The starting design was a nanobody modelled against a mostly helical patch of an XRE family transcriptional regulator from Corynebacterium. All structures and binding effects described here were computed, and none was measured.

Target sequence: MTNATHLAGVIPAWEVRHRIQRAREVAGLRQPQLAEAIGVSRATLANVEQGVREPRRGELIAIAFATGVDLQWLETGNAPAGNDPEGGVMVGHQGLEPRTR

Starting nanobody: QVQLVESGGGLVQPGGSLRLSCAASGFTLSSYGMNWVRQPPGKGLEWVSAIRENGLFTYYADSVEGRFTIIRDNDKKMVYLQMTSLKTEDTAVYYCARVDGYIPPLQVRRIEPEGQGTQVTVSS

Backbone model:
């Protein structure tokens, strides 16, 4: 048995829908703003964040670009070996300052 | 005035390689993410690849991932697309374009190429 949560209870896994919501929130965006930025309706983004439907890869790429989060983390929950202390998240940067990662 | 000048296209056989160049002037290249998009004969624009301002994050359409590499050199004001294992379906006019908001696959229709592009023809 390899349950890493044995002593204090279950640690819930982060699903892709949770990582999308977190990416949006850390970027300081509300659902309508992110939906517009990635070219989908707000309802479509809401359905993805609620798990009503699975995100498509094109949507994940667009979200990663719009929020500045790492695409590998967004797709898998696993960060690459890196040293981006902001987790790759930047707010509002079509005027974004350059980031180190 | 903003200019993006694409070059490096040509005729190659399937399986061949090419490196496309995009010379940028009239703006601070390091302040923008950059895309490559392409227009196959008789079709609309297709998104190919994007690179963030600092060059550390790259994105590729499924059809080219593993074969194409986007590279930027902000000091030389250049963006490149290294293409390998070329296929006939890669035949298109290739354009570079600035990220204006962002350039995801879902919004490629909003991209208006700023240069004349460079023709890539993959044919036996």

Numbering is sequential along each chain, not by an antibody scheme. The binder's A50, R52, Y59 and V99 gathered around target F65, while its W47 and Y59 covered target I61. Target R57 formed salt bridges with binder D62 and E65 and a hydrogen bond with the backbone of binder Y60. From the binder's CDR3 loop, P105, L106 and Q107 reached the target around G58 and I38.

Each mutant was built on and compared with the template, the best design so far. Mutations always refer to the binder.

## Mutant 1: R52Y

Predicted affinity after R52Y stood below that of the template. Arginine had rested against target F65, and the tyrosine mutant could not be placed reliably. A rigid ring may be a poor substitute for arginine's long, flexible chain.

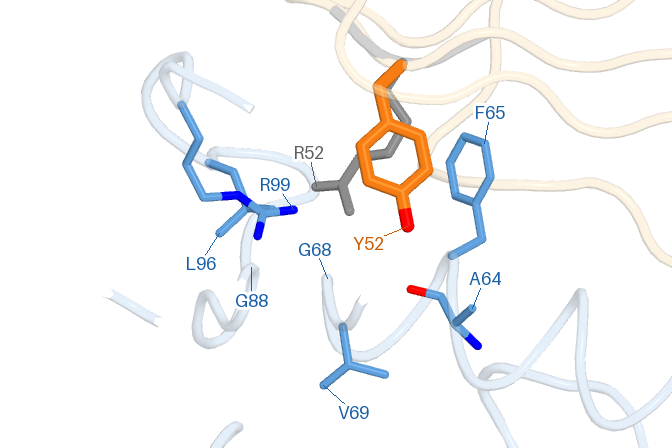
R52Y is laid onto the template's pose near target F65 and G68, with the old side chain gray, the new one orange and target residues blue. Each close-up shows one of several predicted models, with close polar atoms joined by dashes; the discussion ignores those that don't recur across predictions.

## Mutant 2: G101A

Engineered into the template, G101A loosened predicted binding. Glycine had made no stable target contact, and the mutant's placement was uncertain, so contacts do not explain the loss. CDR3 may need glycine's backbone freedom here.

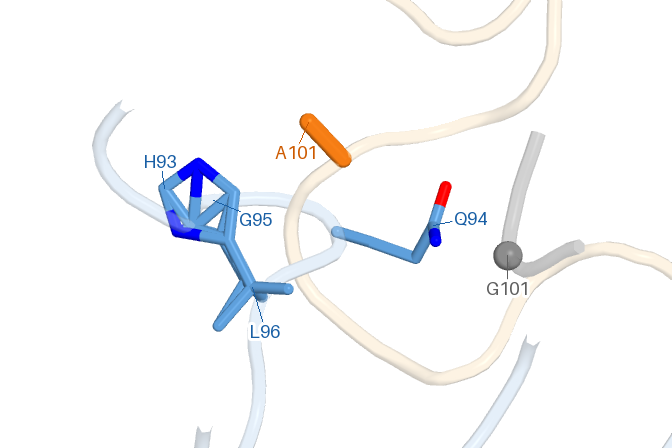
G101A is overlaid on the template's pose near target Q94 and L96.

## Mutant 3: Y102G

On this prediction, Y102G would make binding much stronger. Tyrosine had no consistent partner, and glycine only grazed target A37, but the pose shifted. Binder I103 gained a backbone-to-backbone hydrogen bond with target A37 and settled against target I38, while binder Q107 lost its hydrogen bond to the backbone of target E36. Removing the ring probably let the loop seat the neighbouring isoleucine. This mutant became the template.

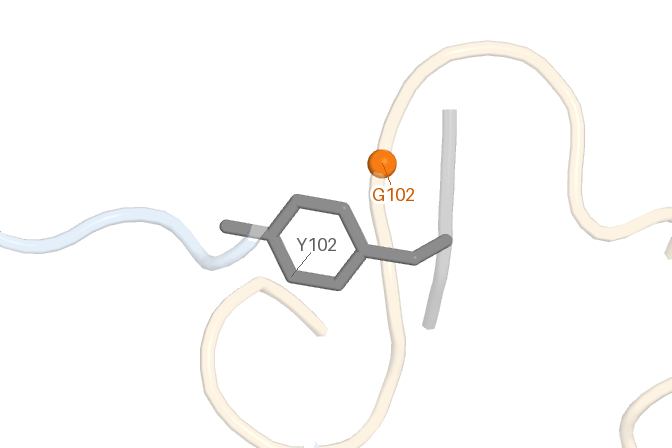
Y102G is shown with the old binder laid onto the new pose.

## Mutant 4: L56G

With L56G included, the binder was expected to outbind the template. Neither residue held a lasting target contact, leaving the gain unexplained, although glycine might ease a turn in CDR2. The mutation was carried forward.

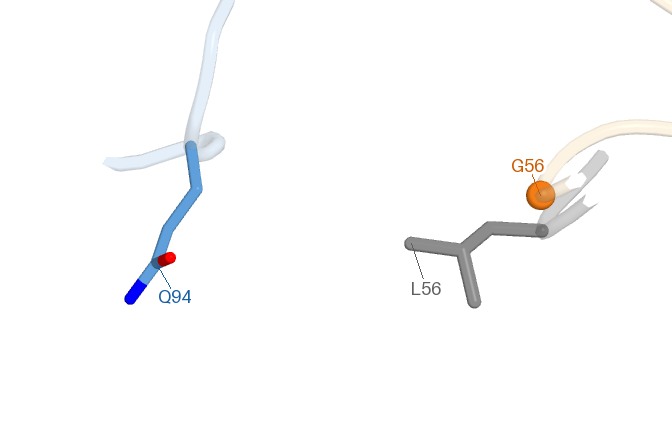
L56G is shown near target Q94.

## Mutant 5: I51L and P105A

Swapped into the template, I51L and P105A severely impaired modelled binding. I51 had only brushed target F65, whereas P105 had nestled against target G58, I61 and A62. No dependable pose emerged. Losing proline's packing and rigidity is a plausible cause, but neither mutation was tried alone.

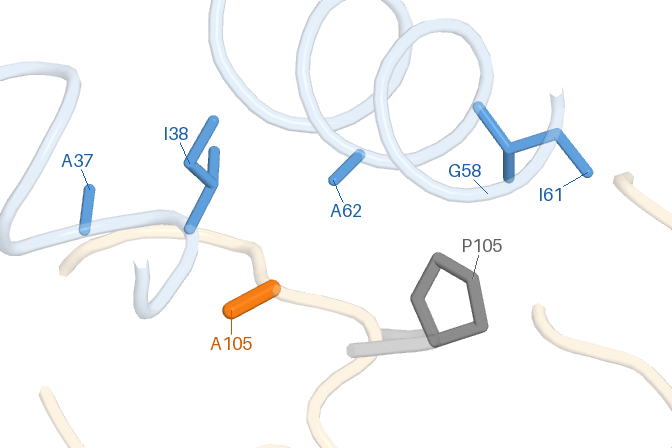
P105A is overlaid on the template's pose beside target G58, I61 and A62.

## Mutant 6: Y59N

Taken alone, Y59N was predicted to bind far less tightly than the template. Tyrosine had spanned target I61, A64, F65 and L71, and the mutant found no convincing fit. Short, polar asparagine probably cannot cover that hydrophobic surface.

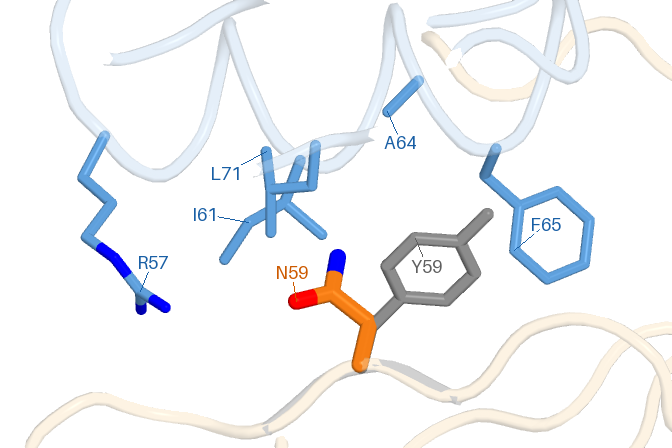
Y59N is overlaid on the template's pose beside target I61, A64, F65 and L71.

## Mutant 7: R52A

Computed affinity after R52A fell far below the template's. In this template, arginine both lay against target F65 and hydrogen-bonded to its backbone. The mutant had no reliable pose, consistent with a methyl group lacking both the reach and the hydrogen-bond donor.

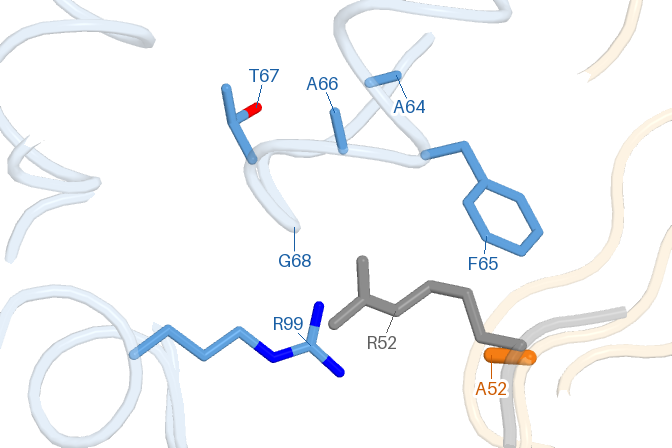
R52A is overlaid on the template's pose near target F65 and G68.

## Mutant 8: Q107N

Built into the template, Q107N greatly loosened predicted binding. Glutamine had hydrogen-bonded to the backbone of target A37 and leaned on target I38 and G39. The mutant's placement was uncertain. Asparagine keeps the amide but is one methylene shorter, suggesting that reach matters.

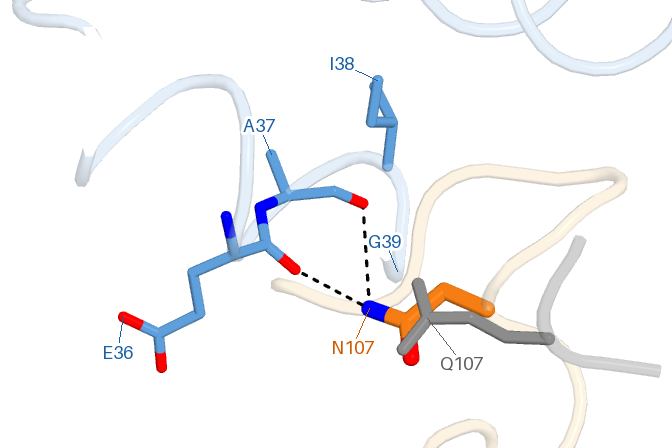
Q107N is shown beside target A37, I38 and G39.

## Mutant 9: P105I

According to the model, P105I would make binding much weaker. Proline had fitted against target G58, I61 and A62, while isoleucine gave no trustworthy pose. Hydrophobicity alone seems insufficient: the compact ring may both suit the helix surface and brace the loop.

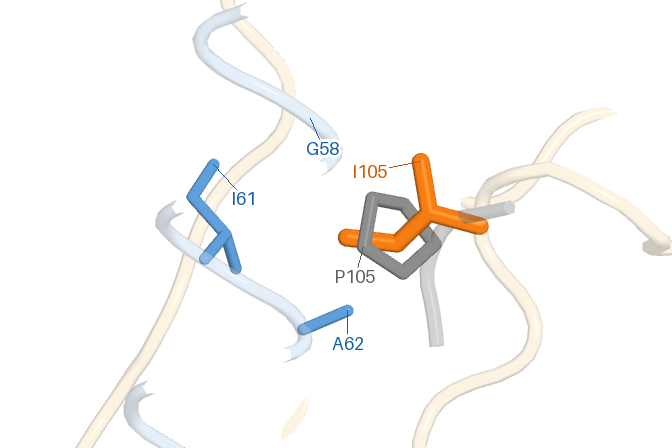
P105I is shown beside target G58, I61 and A62.

## Mutant 10: Q107V

Carrying Q107V, the binder was expected to underperform the template badly. Valine's side chain cannot make glutamine's hydrogen bond to target A37, and no clear binding arrangement emerged. As with asparagine, a shorter chain probably failed to span the gap.

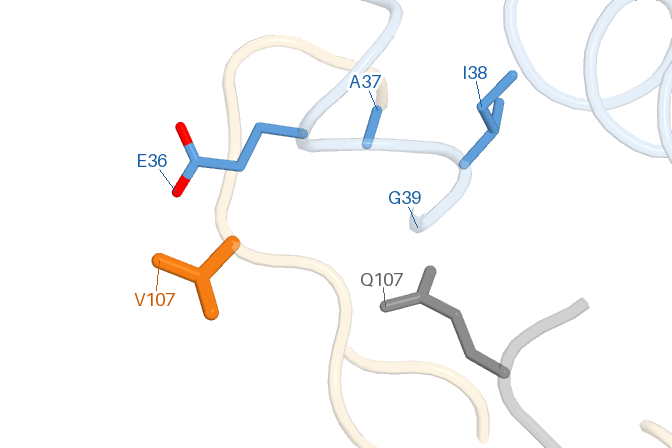
Q107V is overlaid on the template's pose beside target A37, I38 and G39.

## Mutant 11: G56R and P104F

Introduced together, G56R and P104F sharply impaired predicted binding. G56 had no regular target partner, while P104 had pressed against target F65. The mutant could not be positioned with confidence. Phenylalanine might crowd that contact, but the loss of glycine could also have contributed.

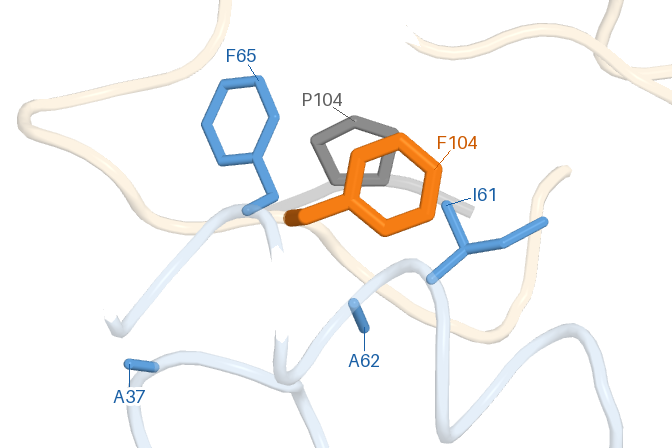
P104F is shown near target I61, A62 and F65.

## Mutant 12: P104E

On its own, P104E was modelled as binding much less tightly than the template. Proline had touched target F65, and the mutant lacked a dependable pose. Glutamate probably relaxed the loop while bringing a charge to a nonpolar surface.

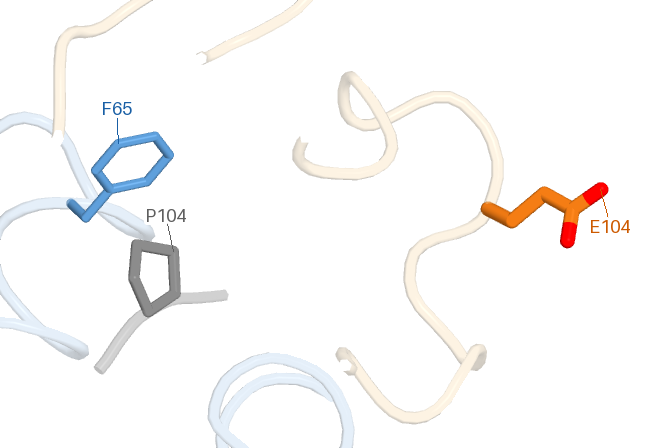
P104E is overlaid on the template's pose beside target F65.

## Mutant 13: N54T and F57N

Predicted affinity after N54T and F57N stood above that of the template. Position 54 had no stable target contact before or after, and position 57 skimmed target G68 in both designs. The contacts therefore do not explain the gain, and neither mutation can be credited alone. Both entered the template.

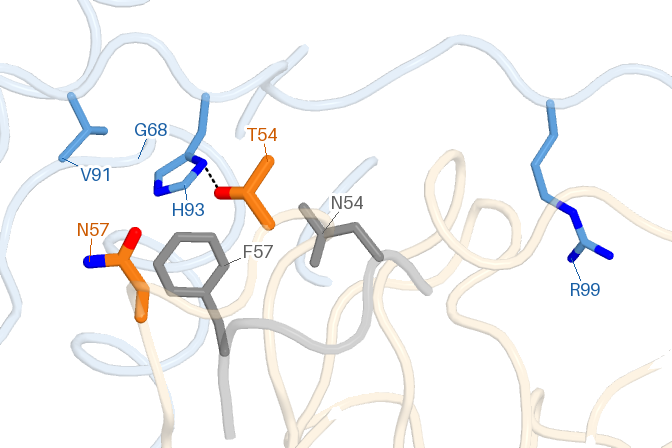
N54T and F57N are shown with target G68, V91, H93 and R99.

## Mutant 14: R52V and I103S

Engineered into the template, R52V and I103S greatly weakened computed binding. R52 had gripped target F65, and I103 had nestled among target A37, I38, A62, F65 and A66. No convincing pose remained. Both replacements are smaller, and either could have cost important packing.

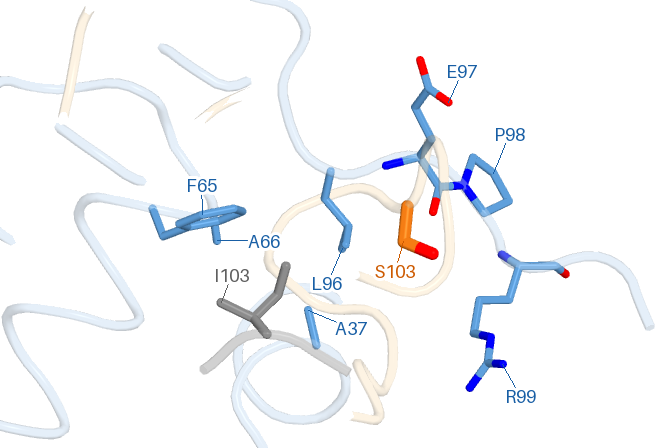
I103S is overlaid on the template's pose near target A37, F65 and A66.

## Mutant 15: G102E

On this prediction, G102E would make binding far weaker. Glycine had lightly touched target A37, and the mutant's position was unresolved. Since tyrosine also fared worse than glycine, the loop may need flexibility or empty space here.

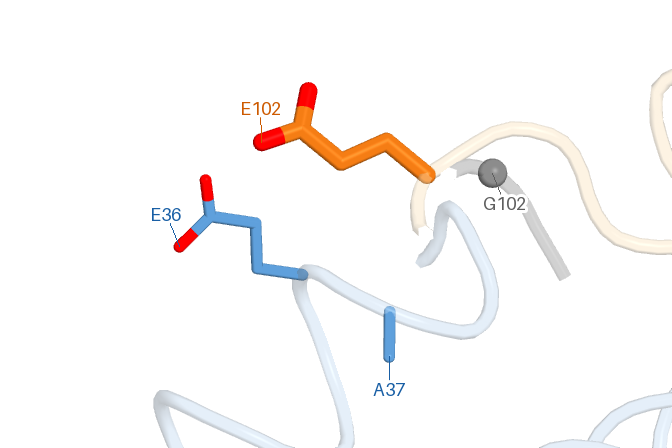
G102E is shown beside target E36 and A37.

## Mutant 16: L106G

With L106G included, the binder was expected to fall well short of the template. Leucine had lain against target G58 and E59, and the mutant could not be placed reliably. Glycine presumably gave up that packing and made the loop floppier.

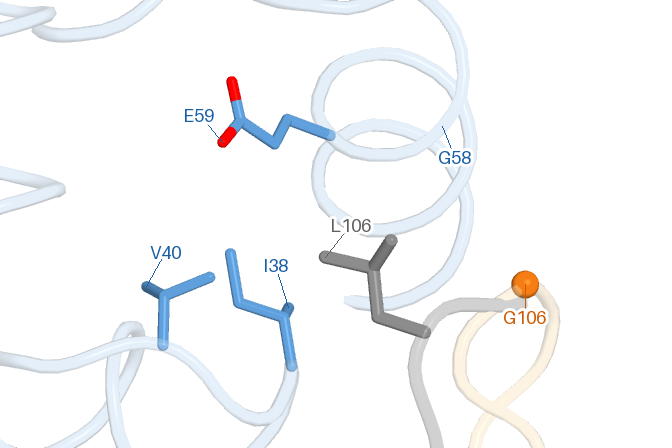
L106G is overlaid on the template's pose near target G58 and E59.

## Mutant 17: I103L

Swapped into the template, I103L strongly impaired predicted binding. Leucine still met target A62 and F65, but lost isoleucine's packing against target A37, I38 and A66 and its backbone hydrogen bond to A37. Binder P104 also lost contact with target F65, and binder Q107 with target I38, although binder R52 gained contact with target G68. Merely moving a side-chain branch apparently unseated the surrounding loop.

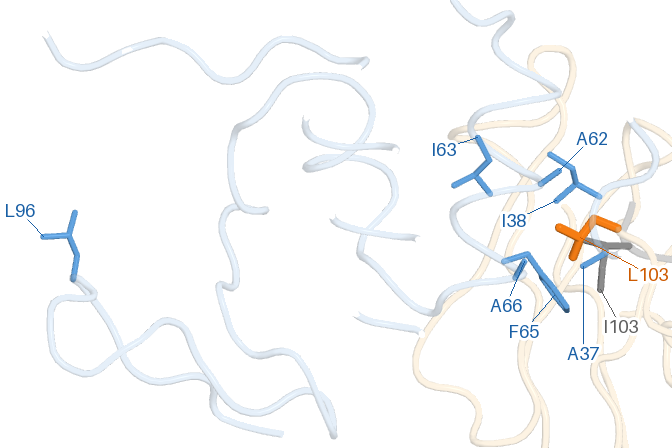
I103L is shown among target A37, I38, A62, F65 and A66.

## Mutant 18: R52F and T54W

The mutant combining R52F and T54W was predicted to bind far less tightly than the template. R52 had hydrogen-bonded to the backbone of target F65, while T54 had no consistent partner. No reliable pose emerged. Phenylalanine's ring cannot supply that bond, though tryptophan's bulk may also have mattered.

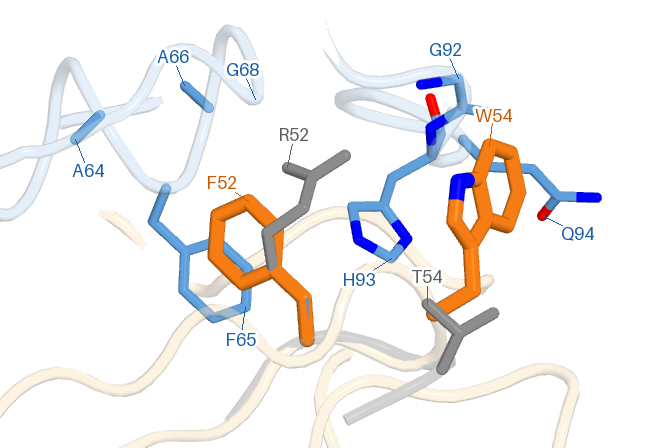
R52F and T54W are overlaid on the template's pose near target F65, G68 and H93.

## The final design

The best design was mutant 13, carrying N54T, L56G, F57N and Y102G. Its predicted binding was far better than the starting design's, and its interface was modelled with moderate confidence.

Final nanobody: QVQLVESGGGLVQPGGSLRLSCAASGFTLSSYGMNWVRQPPGKGLEWVSAIRETGGNTYYADSVEGRFTIIRDNDKKMVYLQMTSLKTEDTAVYYCARVDGGIPPLQVRRIEPEGQGTQVTVSS

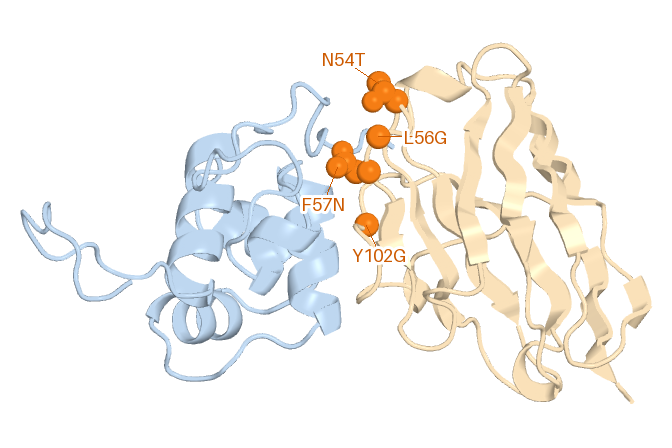
The final complex is shown with the target pale blue, the binder pale orange and side chains that differ from the start as orange spheres.

## What this target wants

The predictions favor a binder that covers the hydrophobic surface around target I61 and F65. That called for a broad aromatic at binder position 59 and, at 52, an arginine able to pack and hydrogen-bond. Binder W47, A50 and V99 added packing, and its acidic D62 and E65 paired with target R57, though these positions were never varied.

In CDR3, the predictions favor glycines at 101 and 102, beta-branched isoleucine at 103, prolines at 104 and 105, leucine at 106, and glutamine's long amide at 107. At the interface's edge, they prefer binder G56 and the T54 and N57 pair. They argue against shrinking the packing residues, adding side chains at the CDR3 glycines or replacing the prolines, and against assuming that conservative swaps such as I103L and Q107N are harmless.